# Nanobody variants against a glutaredoxin

The target was glutaredoxin from the Terrabacteria group.

Target sequence: MDNLKLYVSTVCPFCKKVERFIKKNNIEGIEITNIDFNSDARDVLVEKGGKKQVPALDLGNKIMYESDDIIDFLGNRE

Starting nanobody, numbered sequentially along the chain: AVQLQASGGGFVQPGGSLRLSCAASGFISSILGMGWFRQAPGKEREFVSAIILSDGSPYYADSVKGRFTISRDNSKNTVYLQMNSLRAEDTATYYCAAYVLRRGGESSLQIYWGQGTQVTVSS

Predicted starting complex, target first:
């Protein structure tokens, strides 16, 4: 089972919106990483996505930005 | 674009204090929060502290809690980092950071780093 990675930051209301959605809907398989405290994760986000922008969902082959798009994706996932 | 001007660095002995300032200019209406990252030679840039500008809620890395205090002056678009009880391991270039809402009402924010100011803690 492949976990998806959600990149968040400390000062980020859009990130909190995604996190609340995950909790409310009991969505599993999401590893949440705060890039303020994890420089390796921050570097991966910039390398794969091209920008230091949150929230960001790492789908493995690409980065999905924008909290509303991420929520739509997670809500339509099994 | 947002421009960030950091100042207040210097040389201080262990146990001493310094106060950093960071003033924002440019597209400041989109700044949700401001803070500080630091980078010691040979190390990765790491989070130090941040403050939400709208309500003043502060955040600190564990390594600086109790010693550093972040504050804001919204009338000057400026944040301050009061650094007390400084230690050798606090030696780093300190970068002001801004957490900026993306233009056009999108549901994300970008993190900008400004120029650094050097803090050196040594006897």
């Amino acid at each position: 089972m492949d976990n998806l990675k959600l990149y968040v930051s400390t000062v980020c209301p859009f990130c909190k919106k995604v996190e609340r959605f995950i909790k409310k809907n009991n969505i599993e398989g999401i590893e949440i990483t705060n890039i303020d405290f994890n420089s390796d994760a921050r570097d991966v986000l910039v390398e794969k996505g091209g920008k230091k922008q949150v929230p960001a969902l790492d789908l493995g082959n690409k980065i999905m930005y924008e909290s509303d798009d991420i929520i739509d994706f997670l809500g339509n996932r099994e | 674009a947002v421009q960030l001007q950091a100042s207040g660095g210097g040389f201080v002995q262990p146990g001493g204090s310094l106060r950093l300032s960071c003033a924002a200019s440019g597209f400041i209406s989109s700044i949700l929060g401001m803070g500080w990252f630091r980078q010691a030679p040979g190390k990765e840039r790491e989070f130090v502290s941040a403050i939400i500008l709208s309500d003043g809620s502060p955040y600190y890395a564990d390594s600086v809690k109790g010693r550093f205090t972040i504050s804001r002056d919204n009338s000057k678009n400026t944040v301050y980092l009061q650094m007390n009880s400084l230690r050798a391991e606090d030696t780093a270039t300190y970068y002001c950071a801004a957490y900026v809402l993306r233009r056009g009402g999108e549901s994300s924010l970008q993190i900008y780093w400004g120029q650094g100011t050097q803090v050196t803690v040594s006897s």

All structures and outcomes here were computed, and none was confirmed by experiment.

## 1. Positions 99 and 106

The binder received alanine in place of Tyr99, which rested on target Val11, and arginine in place of Glu106, which lay near target Glu66. In a phrase, predicted binding was far worse. No reliable complex emerged, possibly because alanine left a gap where the ring had been.

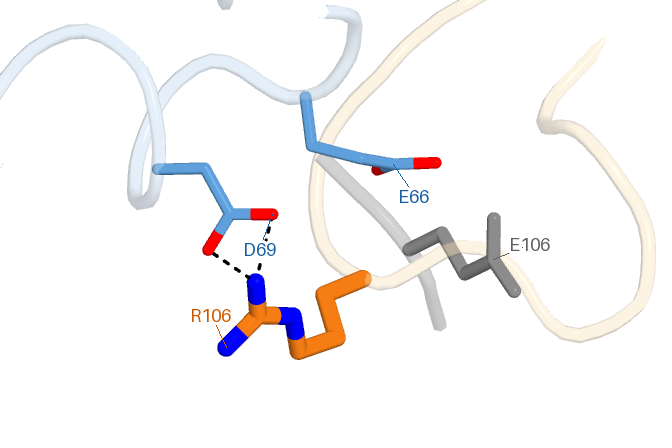
Arginine (orange) in place of binder Glu106 (gray), with target Glu66 and Asp69 (blue). Throughout, dashed lines are the polar contacts of just the one model drawn; the description keeps to bonds found in a majority of the models.

## 2. Position 106

Arginine in place of Glu106, the acid near target Glu66, was tried alone. In this variant, predicted recognition was better, and it became the best design so far. Arg106 formed a salt bridge with target Asp69 and a backbone hydrogen bond to target Glu66, probably turning repulsion into attraction. This implicated Ala99 in the previous result.

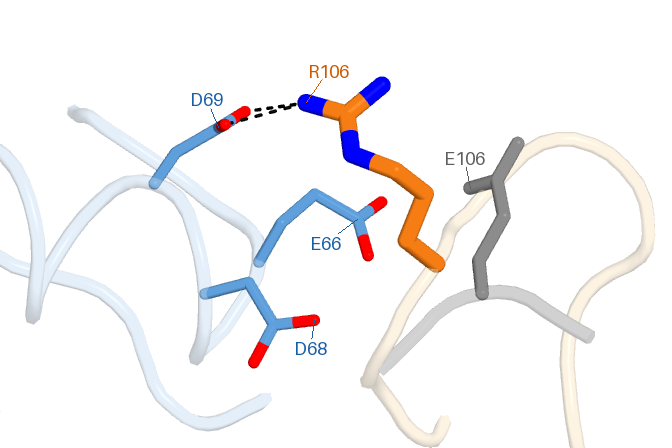
Arginine in place of binder Glu106, with target Glu66, Asp68 and Asp69.

## 3. Positions 106 and 111

Next came asparagine in place of Arg106, the partner of target Asp69, and threonine in place of Ile111, which lay against target Lys52 and paired with its backbone. They hurt predicted binding severely and were dropped. The binder could not be placed with confidence; lost charge and lost hydrophobic surface were both plausible causes.

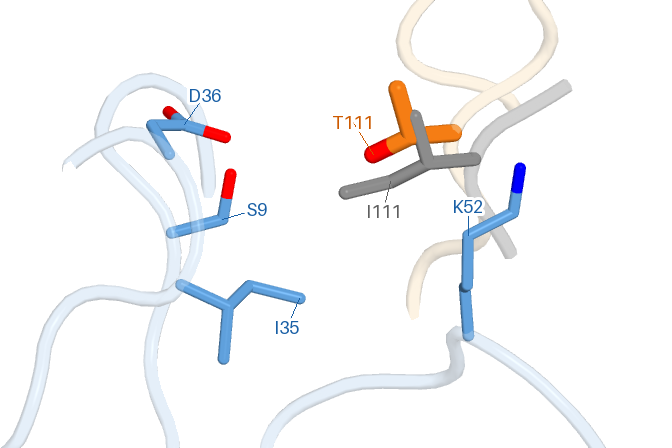
Threonine in place of binder Ile111, with target Ile35, Asp36 and Lys52.

## 4. Positions 59 and 106

This variant had tryptophan in place of Tyr59, which touched target Val11, and tyrosine in place of Arg106, which bonded to target Glu66 and Asp69. The prediction, in a word, was worse, and neither mutation was kept. Trp59 covered target Thr10 and Val11, while Tyr106 leaned on target Glu66. That packing perhaps failed to repay the lost salt bridge.

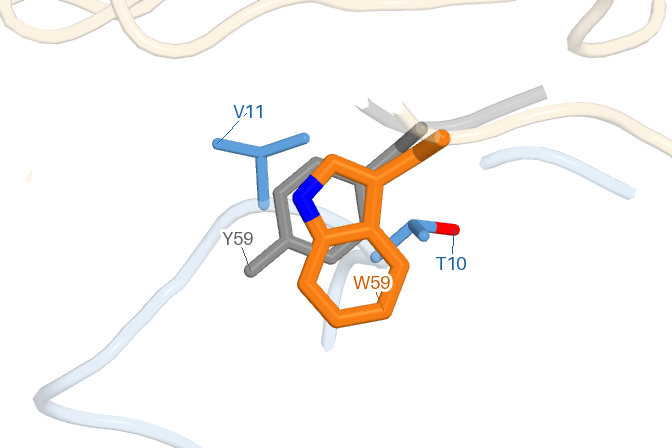
Tryptophan in place of binder Tyr59, with target Thr10 and Val11.

## 5. Positions 107 and 110

Asparagine went in place of Ser107, which contacted target Phe14 and Glu66 through Asp68, and glutamate in place of Gln110, which hydrogen-bonded to target Gln53. Modelled recognition was better in this variant, now the best design so far. Asn107 kept the backbone pairing with target Ser67, and Glu110 settled against target Lys51. Those opposite charges may have helped, though neither mutation was tested alone.

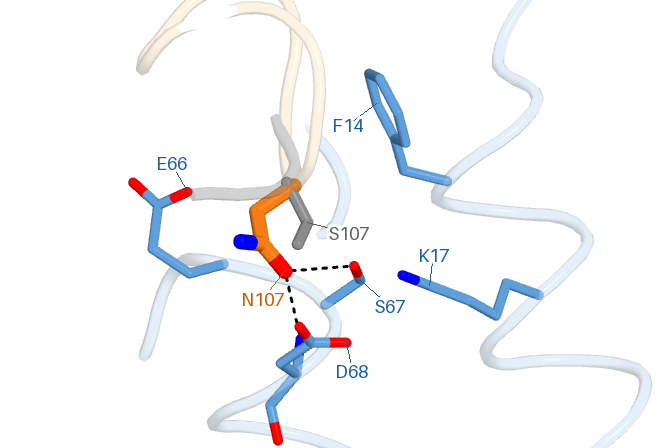
Asparagine in place of binder Ser107, with target Phe14, Glu66, Ser67 and Asp68.

## 6. Positions 105 and 109

The next pair was phenylalanine in place of Gly105, which grazed target Phe14, and threonine in place of Leu109, which sat against target Cys12 and Val54. It greatly weakened predicted binding and was discarded. Phe105 found no lasting contact, and Thr109 kept only the backbone bond to target Val54, suggesting that the lost hydrophobic packing mattered.

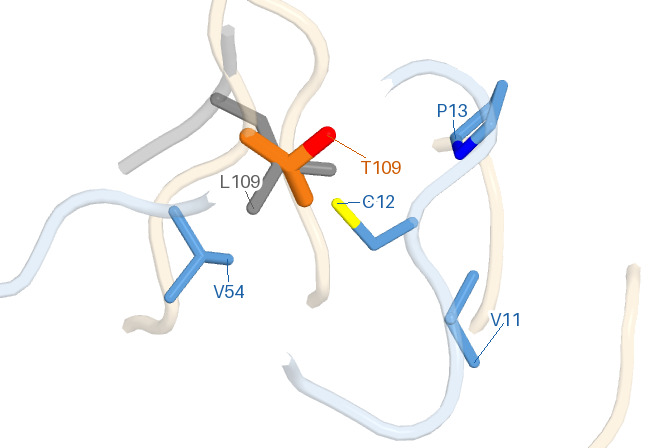
Threonine in place of binder Leu109, with target Cys12 and Val54.

## 7. Positions 109 and 111

The binder took isoleucine in place of Leu109, beside target Cys12 and Val54, and aspartate in place of Ile111, beside target Lys52. In short, expected binding was far worse, and the pair was dropped. Ile109 kept leucine's contacts and added target Phe14. Asp111 formed a salt bridge with target Arg42 but no longer packed against target Lys52, and binder Arg45 lost its bond to that arginine. A charge at a hydrophobic position was the likelier culprit.

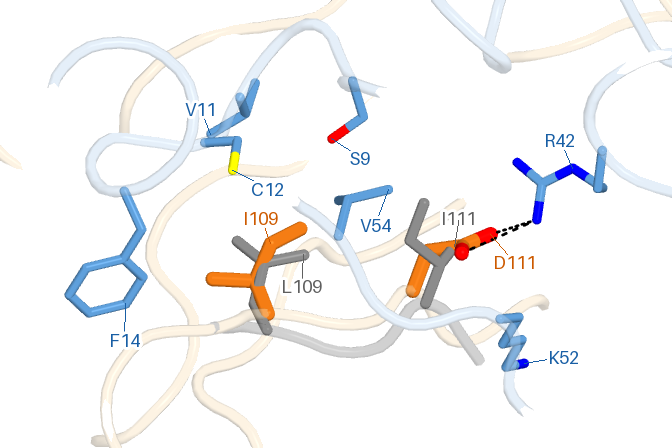
Isoleucine in place of binder Leu109 and aspartate in place of Ile111, with target Phe14, Arg42, Lys52 and Val54.

## 8. Positions 106 and 108

Glutamine stood in place of Arg106, by now only brushing target Phe14, Lys17 and Ser67, and tyrosine in place of Ser108, which hydrogen-bonded to target Gln53 and Glu66. Predicted recognition was far poorer in this variant, which was set aside. No dependable structure resulted, but the ring may have been too large for serine's space.

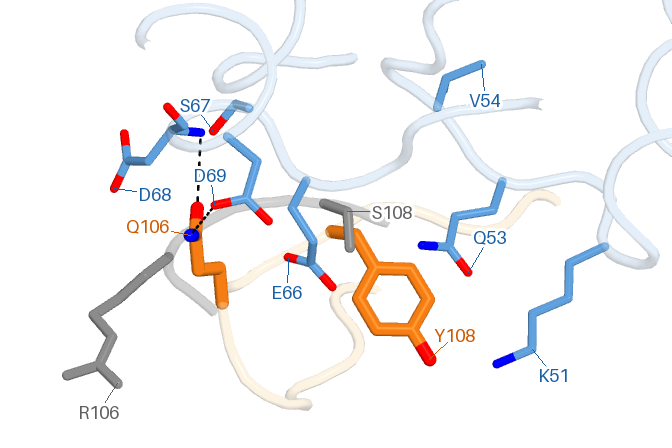
Tyrosine in place of binder Ser108 and glutamine in place of Arg106, with target Gln53, Glu66 and Ser67.

## 9. Positions 99 and 111

Then came phenylalanine in place of Tyr99, against target Val11, and valine in place of Ile111, against target Lys52. They hurt modelled binding badly and were not kept. Only a hydroxyl and a methyl group were removed, and with the binder's placement uncertain, no contacts explained so large an effect.

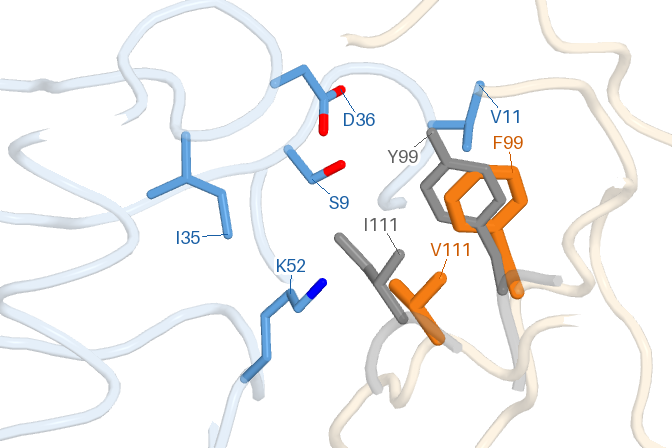
Phenylalanine in place of binder Tyr99 and valine in place of Ile111, with target Val11, Ile35, Asp36 and Lys52.

## 10. Positions 102 and 108

This variant carried lysine in place of Arg102 and methionine in place of Ser108. Both old residues hydrogen-bonded to target Gln53, and the serine also to target Glu66. Put briefly, the prediction was far worse, and both mutations were dropped. Lys102 lost target Gln53 but stayed near the like charge of target Lys51. Met108 touched target Gln53, Tyr65 and Glu66, apparently a poor trade for hydrogen bonds.

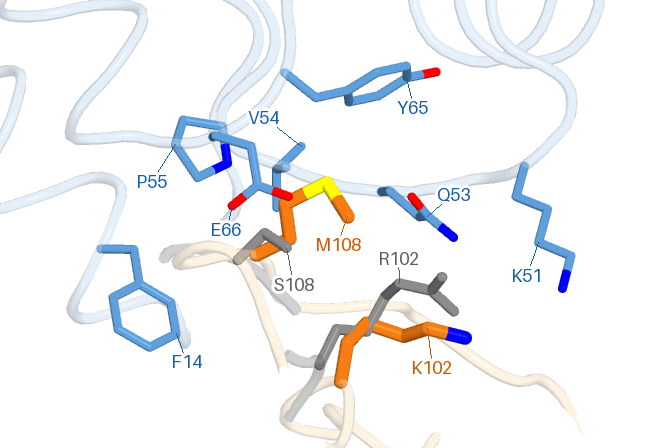
Methionine in place of binder Ser108 and lysine in place of Arg102, with target Lys51, Gln53, Tyr65 and Glu66.

## 11. Positions 106 and 109

Glutamine went in place of Arg106, which skimmed target Phe14, Lys17 and Ser67, and methionine in place of Leu109, which met target Cys12 and Val54. The variant's computed recognition was poorer, so it was left behind. Met109 kept those contacts and added target Val11, while Gln106 stayed peripheral. Binder Asn107 lost a bond to the backbone of target Asp68, but the contacts gave no clear cause.

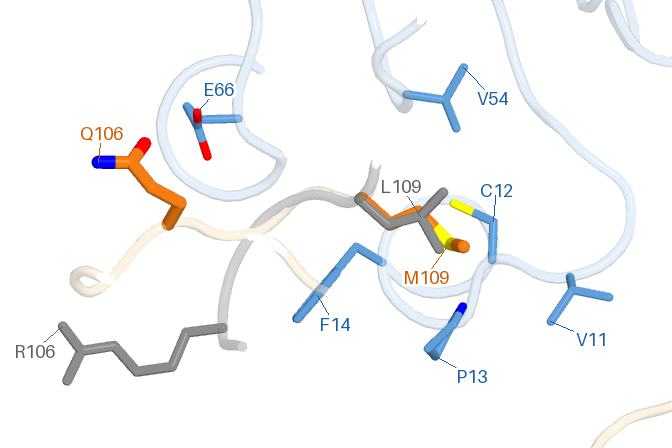
Methionine in place of binder Leu109 and glutamine in place of Arg106, with target Val11, Cys12, Val54 and Glu66.

## 12. Positions 50 and 105

Next were tyrosine in place of Ala50 and leucine in place of Gly105, where the old residues lightly touched target Val11 and Phe14, respectively. The mutations sharply reduced predicted binding and were discarded. No trustworthy complex was obtained, perhaps because one or both sites lacked room.

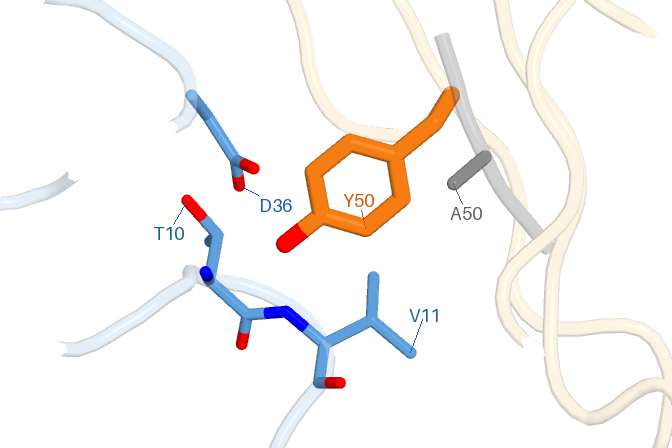
Tyrosine in place of binder Ala50, with target Thr10, Val11 and Asp36.

## 13. Position 109

The sole mutation was histidine in place of Leu109, which nestled against target Cys12 and Val54. Summed up, predicted binding was far worse, and leucine stayed. The binding arrangement was unresolved, but a polar ring probably suited this hydrophobic patch poorly.

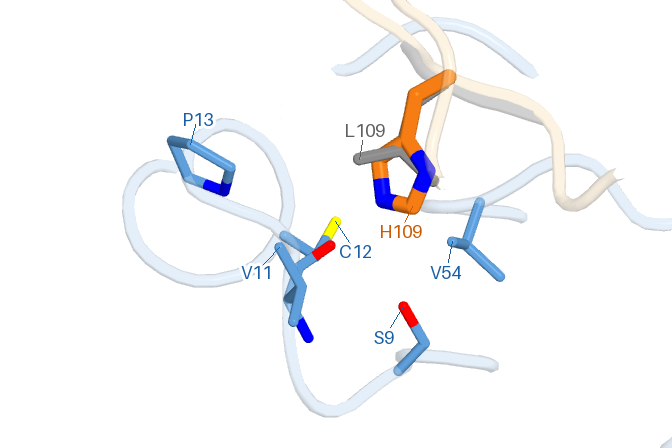
Histidine in place of binder Leu109, with target Val11, Cys12 and Val54.

## 14. Positions 99 and 108

The binder had leucine in place of Tyr99, which touched target Val11, and tryptophan in place of Ser108, which bonded to target Gln53 and Glu66. In this variant, expected recognition was much poorer, and neither mutation was retained. No reliable complex emerged. Crowding at 108 or loss of the tyrosine would each fit earlier results.

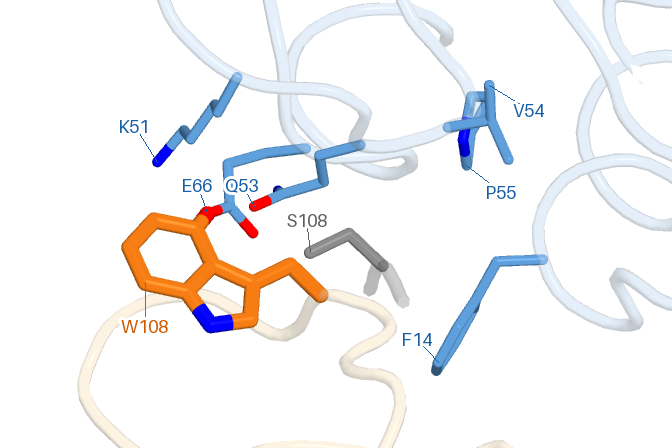
Tryptophan in place of binder Ser108, with target Gln53, Pro55 and Glu66.

## 15. Positions 52 and 101

Another pair put threonine in place of Ile52, which contacted target Val11, and arginine in place of Leu101, which contacted target Phe14. It helped predicted binding, giving the best design so far. Both positions kept their partners, while binder Arg106 gained contact with target Glu66, and binder Asn107 with target Phe14 and Glu66. Arginine's attraction to aromatic rings or a resettled CDR3 loop may have contributed, but neither mutation was isolated.

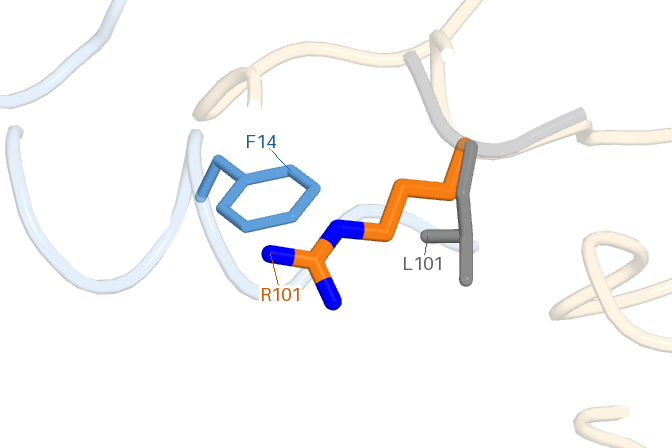
Arginine in place of binder Leu101, with target Phe14.

## 16. Positions 107 and 109

Serine returned in place of Asn107, which contacted target Phe14 and Glu66 through Asp68, with isoleucine in place of Leu109, which lay on target Cys12 and Val54. In a word, the prediction was better, and both were kept. Ser107 hydrogen-bonded along target Glu66, Ser67 and Asp68, and Ile109 extended its packing to target Phe14. Either could explain the gain, which further implicated Asp111 in variant 7.

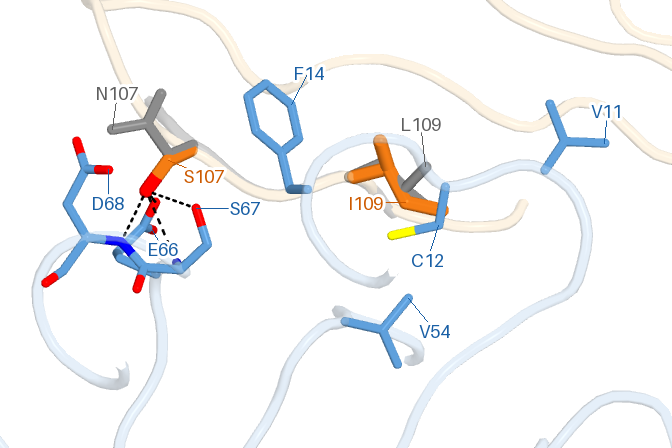
Serine in place of binder Asn107 and isoleucine in place of Leu109, with target Cys12, Phe14, Val54 and Ser67.

## The resulting design

Variant 16 was the best overall, with predicted binding far better than the start. It carried the mutations to Thr52, Arg101, Arg106, Ile109 and Glu110.

Final sequence: AVQLQASGGGFVQPGGSLRLSCAASGFISSILGMGWFRQAPGKEREFVSAITLSDGSPYYADSVKGRFTISRDNSKNTVYLQMNSLRAEDTATYYCAAYVRRRGGRSSIEIYWGQGTQVTVSS

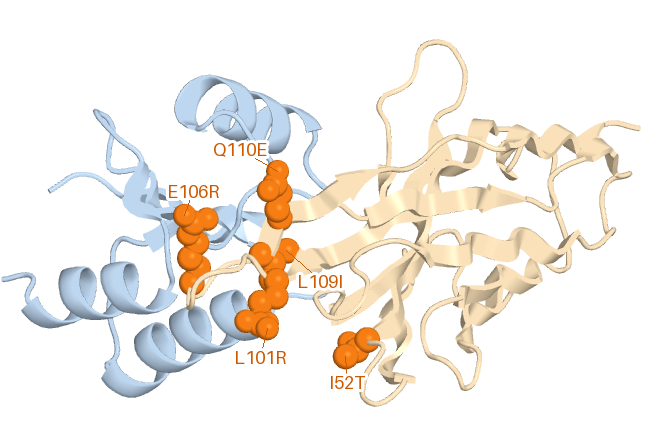
The whole final complex, with the target pale blue, the binder pale orange and side chains that differ from the start as orange spheres.

## What this target wants from a binder

The predictions favored an interface carried by CDR3, with binder positions 107, 109 and 111 pairing backbone to backbone with target Ser67, Val54 and Lys52. They preferred isoleucine or leucine at 109, against target Cys12 and Val54, and small hydrogen-bonding side chains at 107 and 108. Arginine suited position 106, near the target's acidic residues, and was the only gain shown by a lone mutation.

They also favored keeping binder Tyr99, which ended up hydrogen-bonded to target Asp36, and binder Ile111, packed against target Ile35 and Lys52.

The predictions argued against glutamate at binder position 106 and histidine at 109. Less certainly, because the mutations came in pairs, they disfavored threonine or methionine at 109, smaller or polar residues at 111, and bulk at 50, 105 and 108.